Mutating a minibinder against an Acinetobacter DUF1311 protein

The target is a DUF1311 domain-containing protein from Acinetobacter, and the sequence used may be a single domain of it.

Target sequence: MRQKVIYSATLLVSSLLMSNTHAASFSCKAAKLKAEQKICYTLVLNDADVRLATTYQIVLHALPMGGRDAEKDQQFKWLKQRNACGSNTQCIQRAYQQRQQQLDLLLQERVLSHGPF

The binder is a helical miniprotein of 67 residues.

Starting sequence: MSVPELIRFFLAVLNSGPSKPEGKRMIEVLSDPSISDQEKLKEMAEFSEKHPEYLQELMRDFLKSNQ

Structure prediction before any mutation:
């Protein structure tokens, strides 16, 4: 009774075509806000969320304590702005683009100027 | 910063500090060419959330060694 290989291969092919049910920064299972629901089911927004969440975590752990608190406050304010977009895809996408630019600048100035990157 | 550059940066950070099983797994994932960049980013975000103190230590060591 060995059925694991067939299911694994089939799921892999199917998930490449339909991978829209996850977000990096919050649980799609519990998402009740319109913006969160939109992000979960829109591939370009989900990809933006993954990139932003990853960049935010890197910046957060590279900053000294006072800078970390300031960035947490900025992230909280930004989340409220993003959530105020409701289901408007372009509003959400612009919010991610603008915040990503801010975080990329911090990463460049505080981290990458000290390294080989 | 491009996504491939972000992945290379995370690899450099992982290699800058103490070796732990979760760090070794992460290096294996990020070094695997069969894994997509988007999946690598998800793994990086998950690692950062699960191991905040280890990541802080790795980042501190990285910044120290690249002064």
């Amino acid at each position: 009774m060995r059925q694991k290989v067939i299911y694994s291969a089939t799921l892999l092919v199917s998930s490449l075509l339909m991978s829209n049910t996850h977000a990096a920064s919050f649980s799609c299972k519990a998402a009740k806000l319109k913006a969160e629901q939109k992000i979960c089911y829109t591939l370009v927004l989900n990809d933006a969320d993954v990139r932003l969440a990853t960049t935010y975590q890197i910046v957060l752990h590279a900053l000294p304590m006072g800078g970390r608190d300031a960035e947490k406050d900025q992230q909280f304010k930004w989340l409220k702005q993003r959530n105020a977009c409701g289901s408007n895809t372009q509003c959400i996408q612009r919010a991610y683009q603008q915040r990503q630019q801010q975080l990329d600048l911090l990463l460049q100035e505080r981290v990458l100027s000290h390294g080989p990157f | 910063m491009s996504v491939p550059e972000l992945i290379r940066f995370f690899l450099a950070v992982l290699n800058s500090g103490p070796s732990k099983p979760e760090g070794k797994r992460m290096i294996e994932v990020l070094s695997d060419p069969s894994i997509s960049d988007q999946e690598k980013l998800k793994e990086m975000a998950e690692f950062s959330e699960k191991h905040p103190e280890y990541l802080q230590e790795l980042m501190r060591d990285f910044l120290k060694s690249n002064q």

The site is a mostly helical surface running from the target's His22, along the stretch from Asp47 to Arg68, to a C-terminal patch around Val111 and Phe117. The binder meets it with its N-terminus and helices 1, 3 and 4. All structures and binding effects described here are inferred by computation, and none is an experimental observation. Each mutant is made from, and compared with, the best design so far, called the template.

1. L63V is predicted to be harmless, with no real gain. Leu63, on binder helix 4, rests against the target's Val111, whereas the shorter valine only grazes the target's His114. Giving up that hydrophobic contact costs little, which suggests that the interface does not lean heavily on this position. The starting design remains the template.

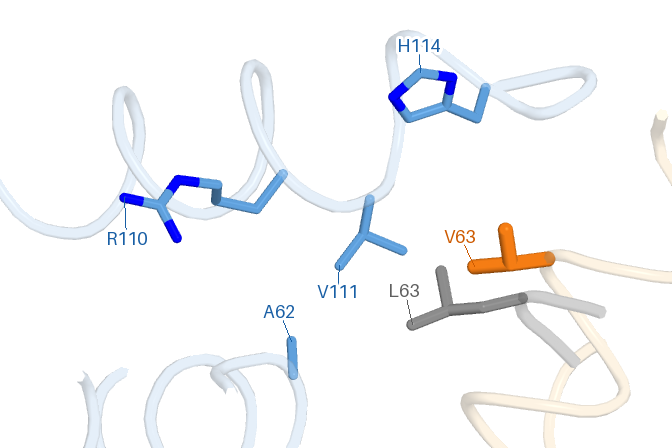
L63V near target Ala62, Arg110, Val111 and His114, with the old side chain in gray, the new one in orange and target residues in blue. In every panel, a dashed line is a polar contact in that particular model; the text follows the consensus of the predictions, so the two can differ.

2. Q56L is computed to be unfavorable. Gln56, also on binder helix 4, lies against the target's His61. With leucine there, the mutant has no reliable modelled placement on the target, so there are no new contacts to explain the loss. The mutation is not kept.

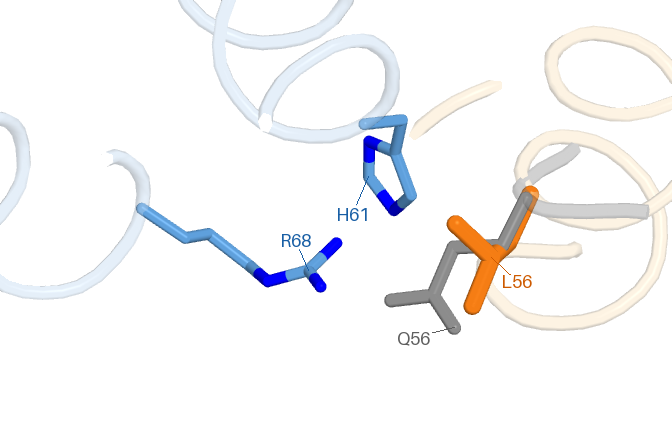
Q56L with target His61 and Arg68.

3. With S48A/L55F, predicted affinity is higher. On binder helix 3, Ala48 keeps the contact that serine made with the target's Gln57. On helix 4, Leu55 reached only the target's His61, while Phe55 spans both Ile58 and His61. The binder's Ala45 also gains a contact with target Ala53. The aromatic ring may cover more nonpolar surface, and alanine suits a helix better than serine, but the two effects cannot be separated. This mutant becomes the template.

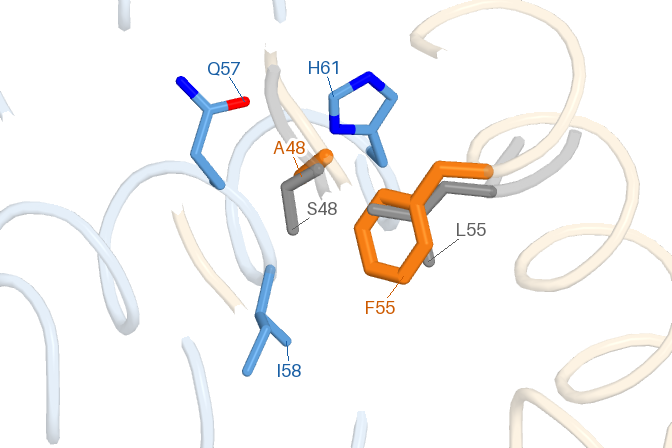
S48A/L55F with target Gln57, Ile58 and His61.

4. L41S is predicted to be severely damaging. In the template, Leu41 of binder helix 3 sits against the target's Arg51 and Thr54, and its backbone forms a hydrogen bond to Thr54. The serine mutant cannot be placed with confidence. Serine has the same backbone atoms to offer, so the likelier cause is the loss of leucine's nonpolar bulk. Leu41 stays.

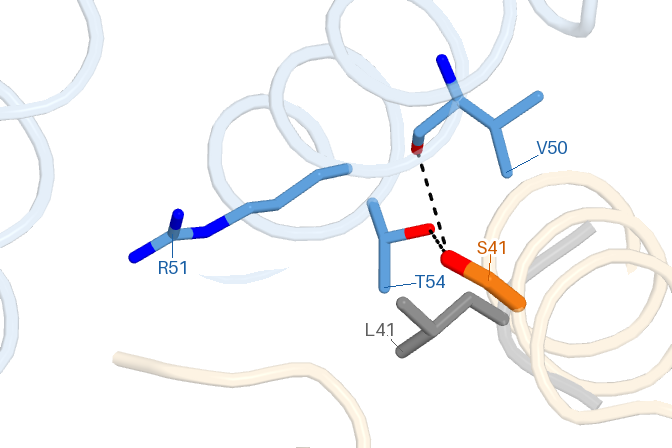
L41S with target Val50, Arg51 and Thr54.

5. Q56L, now made on the template carrying Ala48 and Phe55, is predicted to be advantageous. Where Gln56 touched the target's His61, Leu56 touches both His61 and Arg68, although the binder's Val3 loses its contact with target Arg51. Leucine can lie against a histidine ring and the aliphatic part of an arginine. Since the same mutation was unfavorable in mutant 2, its value appears to depend on the background, perhaps because the neighboring Phe55 helps seat helix 4. Leu56 joins the template.

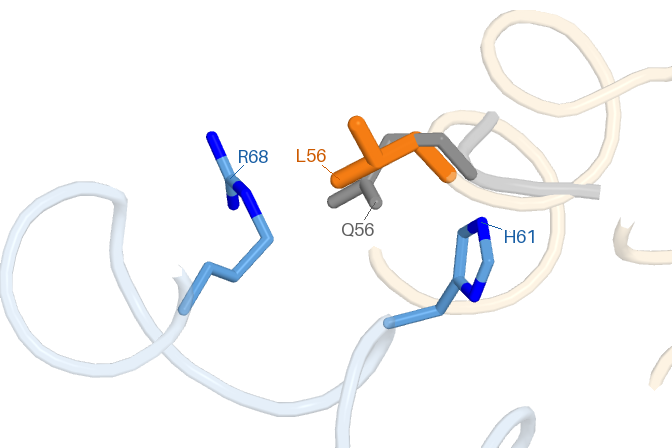
Q56L beside target His61 and Arg68.

6. Predicted affinity is lower for K42M. Lys42, on binder helix 3, lies against the target's His22. Methionine keeps that contact and adds target Ala23 and Val50, while the binder's Ala12 picks up target Phe117. These extra contacts do not explain the decline. Lysine's charged tip may simply suit this spot better, and the template retains it.

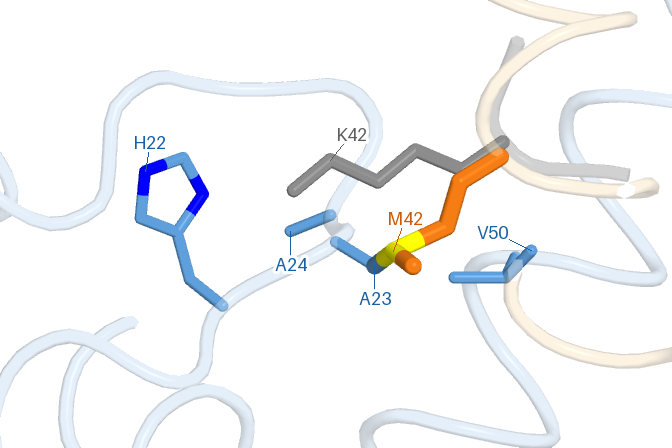
K42M with target His22, Ala23, Ala24 and Val50.

7. P52L is computed to be strongly unfavorable. Pro52, in binder helix 4, only brushes the target's His61, and the leucine mutant has no dependable bound arrangement. So light a contact hardly accounts for so large an effect. Proline restricts the backbone and may set the start of the helix that carries Phe55 and Leu56, or leucine may be too large here. The proline is kept.

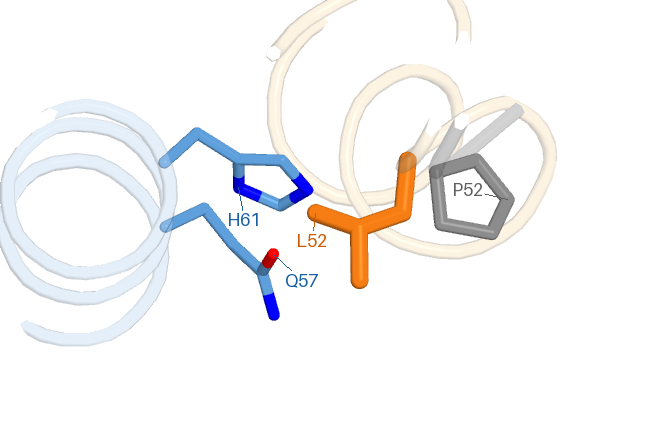
P52L laid onto the template's pose, with target Gln57 and His61.

8. A48V/F55Y is predicted to be very harmful. In the template, the binder's Ala48 meets target Gln57, and its Phe55 covers target Ile58 and His61. How the double mutant would sit is uncertain. Valine adds a branch close to the backbone, which could crowd the interface, and tyrosine adds a hydroxyl that may lack a partner. Either or both could be responsible, and neither is carried forward.

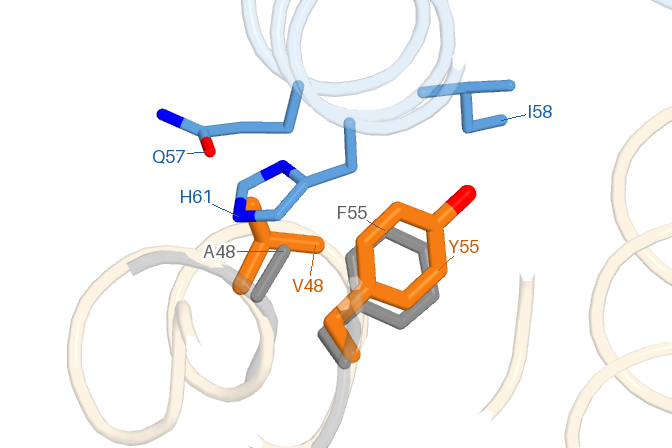
A48V/F55Y laid onto the template's pose, with target Gln57, Ile58 and His61.

9. F9L is predicted to be helpful. Phe9, on binder helix 1, contacts the target's Ile58 and Val111 in the template. Leu9 keeps both and also reaches target Phe117, which Phe9 had touched in the starting design. The patch is hydrophobic, and the smaller, more flexible leucine probably fits among its side chains more easily than a rigid ring does. The template now includes Leu9.

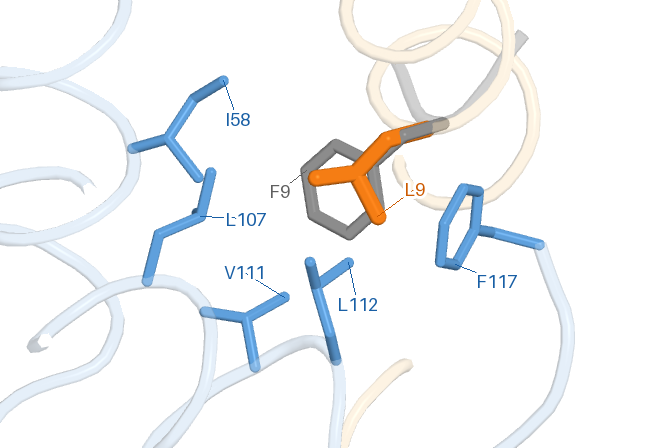
F9L with target Ile58, Leu107, Val111, Leu112 and Phe117.

10. Q38V leaves predicted affinity about the same. Gln38, on binder helix 3, lies against the target's Asp47 and forms a hydrogen bond with it. Valine cannot make that bond and settles against target Val50 instead. A polar contact seems to have been traded for a nonpolar one of similar worth, and the template keeps Gln38.

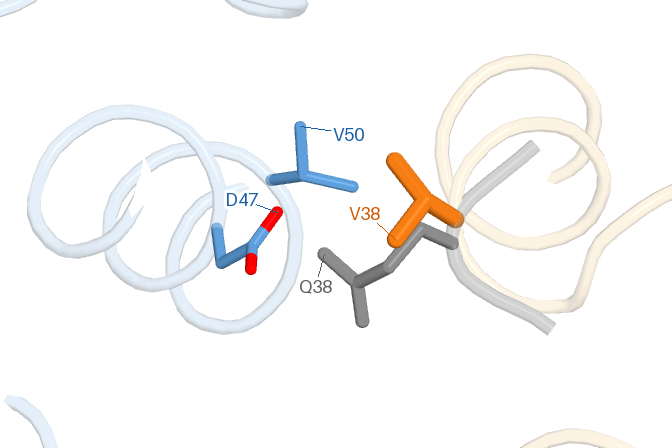
Q38V with target Asp47 and Val50.

11. S65K is predicted to be tolerated, without benefit. Position 65 is near the end of binder helix 4, and neither serine nor lysine makes a lasting contact with the target. Elsewhere, the binder's Arg8 gains a contact with target Phe117, to no evident effect. The result is what one would expect of a position outside the interface, and the template is unchanged.

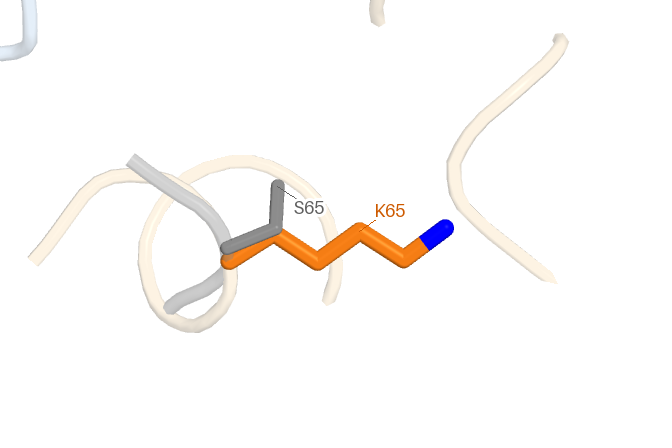
S65K, with no target residue close enough to be drawn.

12. Q38V/E49K is computed to be neutral. The binder's Val38 again gives up the hydrogen bond to target Asp47, and this time only skims Asp47 and Val50. Further along helix 3, Glu49 scarcely reached the target's Gln57, whereas Lys49 rests on it and donates a hydrogen bond to the backbone of target Ala24. The binder's Lys42 also gains target Val50. As Q38V alone was neutral, the new lysine contacts seem to add little. Neither mutation is adopted.

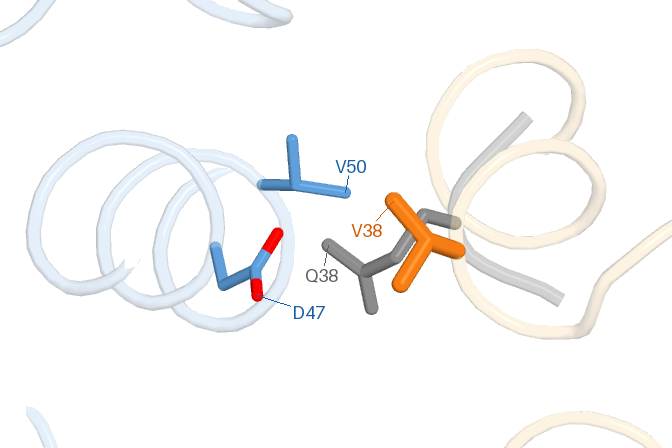
Q38V with target Asp47 and Val50.

13. Predicted affinity is much lower with A48L. The binder's Ala48 sits against the target's Gln57, and with leucine in its place no trustworthy complex emerges. Serine and alanine both fit here, while both mutants with a larger residue, valine or leucine, fare badly. The helices probably approach too closely to leave room for more, and this result makes Val48 a plausible contributor in mutant 8. Ala48 remains.

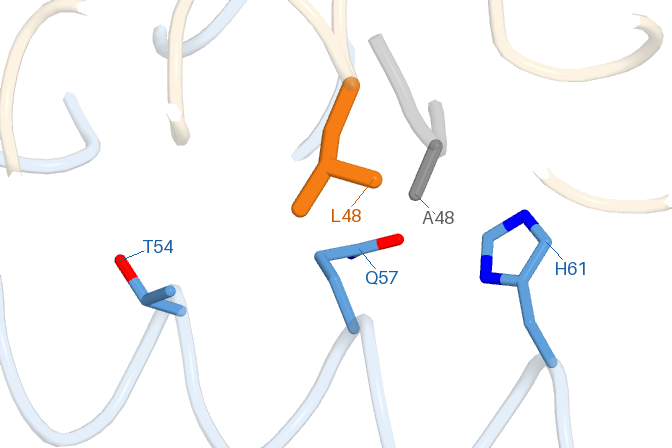
A48L with target Thr54, Gln57 and His61.

14. S2D/E49K is predicted to be highly damaging. In the binder's N-terminal loop, Asp2 makes only glancing contact with the target's Arg51, just as Ser2 did. Lys49 repeats its contact with target Gln57 and its hydrogen bond to the Ala24 backbone. Nothing in these contacts explains the drop. Because E49K was tolerated in mutant 12, suspicion falls on S2D, although it is not tested alone. Both mutations are dropped.

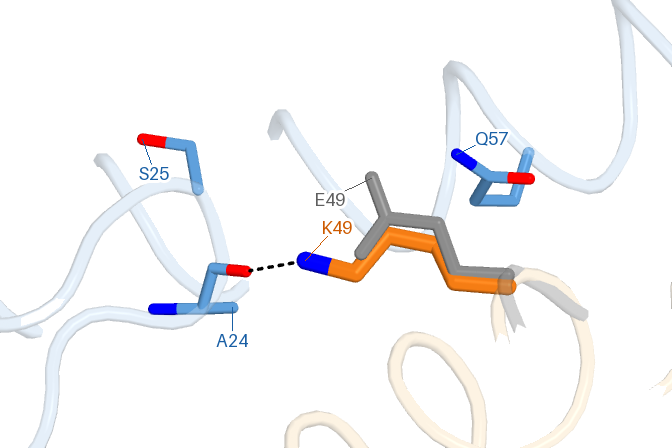
E49K with target Ala24, Ser25 and Gln57.

15. A45E/L63M is predicted to be harmless, though no improvement. On binder helix 3, Glu45 touches the target's Ala53 and Thr54, as alanine did. On helix 4, Leu63 contacts target Ala62 and His114 in this template, and methionine keeps only Ala62. The backbone of the binder's Met1 gains a hydrogen bond to target Asp104. Position 45 appears to have room for a longer side chain, and position 63 again looks permissive, though the two effects could offset each other. The template stands.

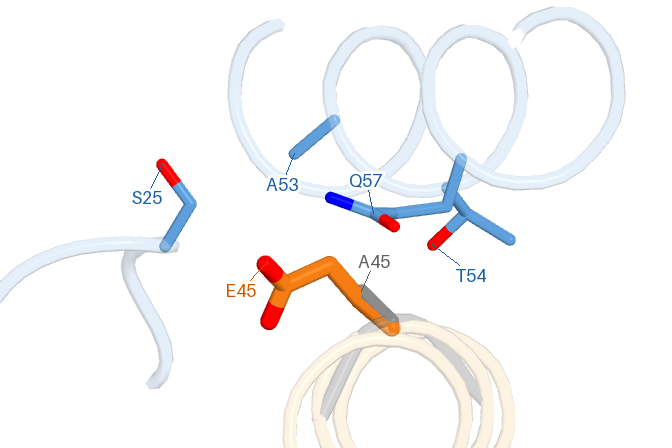
A45E with target Ser25, Ala53, Thr54 and Gln57.

16. M1D/E39Y is computed to be very unfavorable. The binder's Met1 lies on the target's Leu107 and Leu112, with a backbone hydrogen bond to Arg51, and Glu39 on helix 3 forms a hydrogen bond with target His22. The mutant's position on the target is unresolved. Aspartate would bring a charge to a pair of leucines, and tyrosine would replace the carboxylate that meets the histidine. The blame cannot be divided, and both original residues stay.

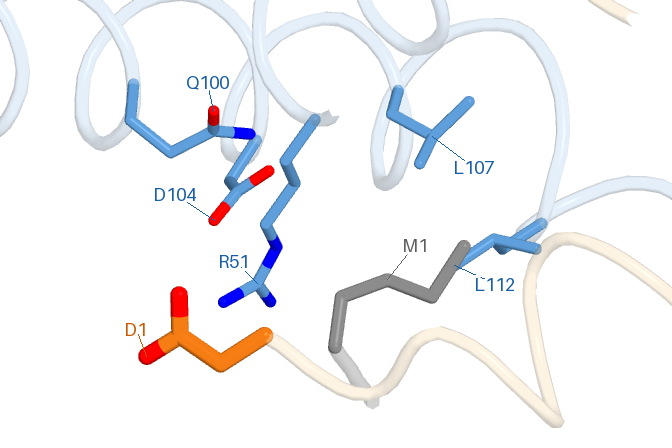
M1D laid onto the template's pose, with target Arg51, Gln100, Asp104, Leu107 and Leu112.

17. For L41E/L63N, predicted affinity is far lower. In the template, the binder's Leu41 nestles against target Val50, Arg51 and Thr54, and its Leu63 meets target Ala62 and His114. No convincing bound model is obtained for the mutant. Position 63 has accepted other residues, while L41S alone was severely damaging, so Glu41 is the likelier cause despite the nearby positive charge of Arg51. A contribution from Asn63 cannot be excluded. The template keeps both leucines.

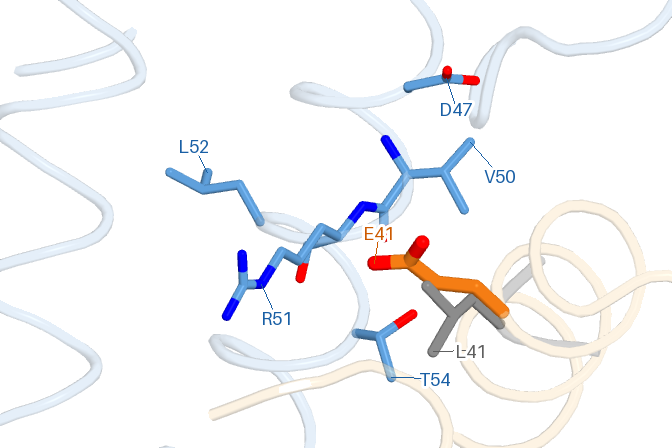
L41E laid onto the template's pose, with target Asp47, Val50, Arg51, Leu52 and Thr54.

The best design overall is mutant 9, which carries F9L/S48A/L55F/Q56L. Its predicted affinity is much higher than that of the starting design, and its interface is modelled with confidence.

Final sequence: MSVPELIRLFLAVLNSGPSKPEGKRMIEVLSDPSISDQEKLKEMAEFAEKHPEYFLELMRDFLKSNQ

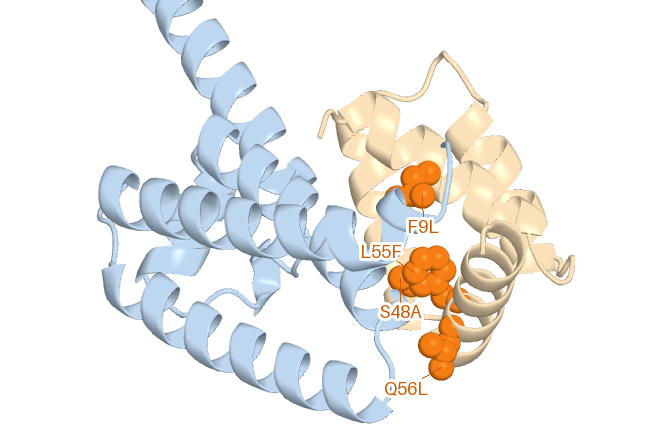
The whole final complex, with the target in pale blue, the binder in pale orange and the side chains that differ from the start as orange spheres.

The predictions favor a binder that lays well-fitted nonpolar side chains along the target's helix from Val50 to Ala62 and onto its C-terminal patch. Binder Leu41 covers target Val50, Arg51 and Thr54. Position 48 needs a small residue opposite Gln57, with alanine in the best design. Phe55 bridges target Ile58 and His61, and Leu56 extends the cover to Arg68, though it helps only in the background containing Ala48 and Phe55. At position 9, leucine is preferred to phenylalanine against target Ile58, Val111 and Phe117. Binder Phe10, Met44 and Met59 also line the interface but are untested.

The predictions also favor keeping Pro52, Lys42 and Glu39 near target His22 for the latter two, and Met1 on target Leu107 and Leu112, although the evidence for Met1 and Glu39 comes from one double mutant. Binder positions 38, 45, 49, 63 and 65 accept some variation without a computed gain. The changes to avoid are polar residues at 41, bulk at 48 and leucine at 52, and, less certainly, acidic residues at the binder's N-terminus and tyrosine at 55. Added contacts alone are a poor guide on this surface, where the modelled gains seem to come from side chains sized to the space available.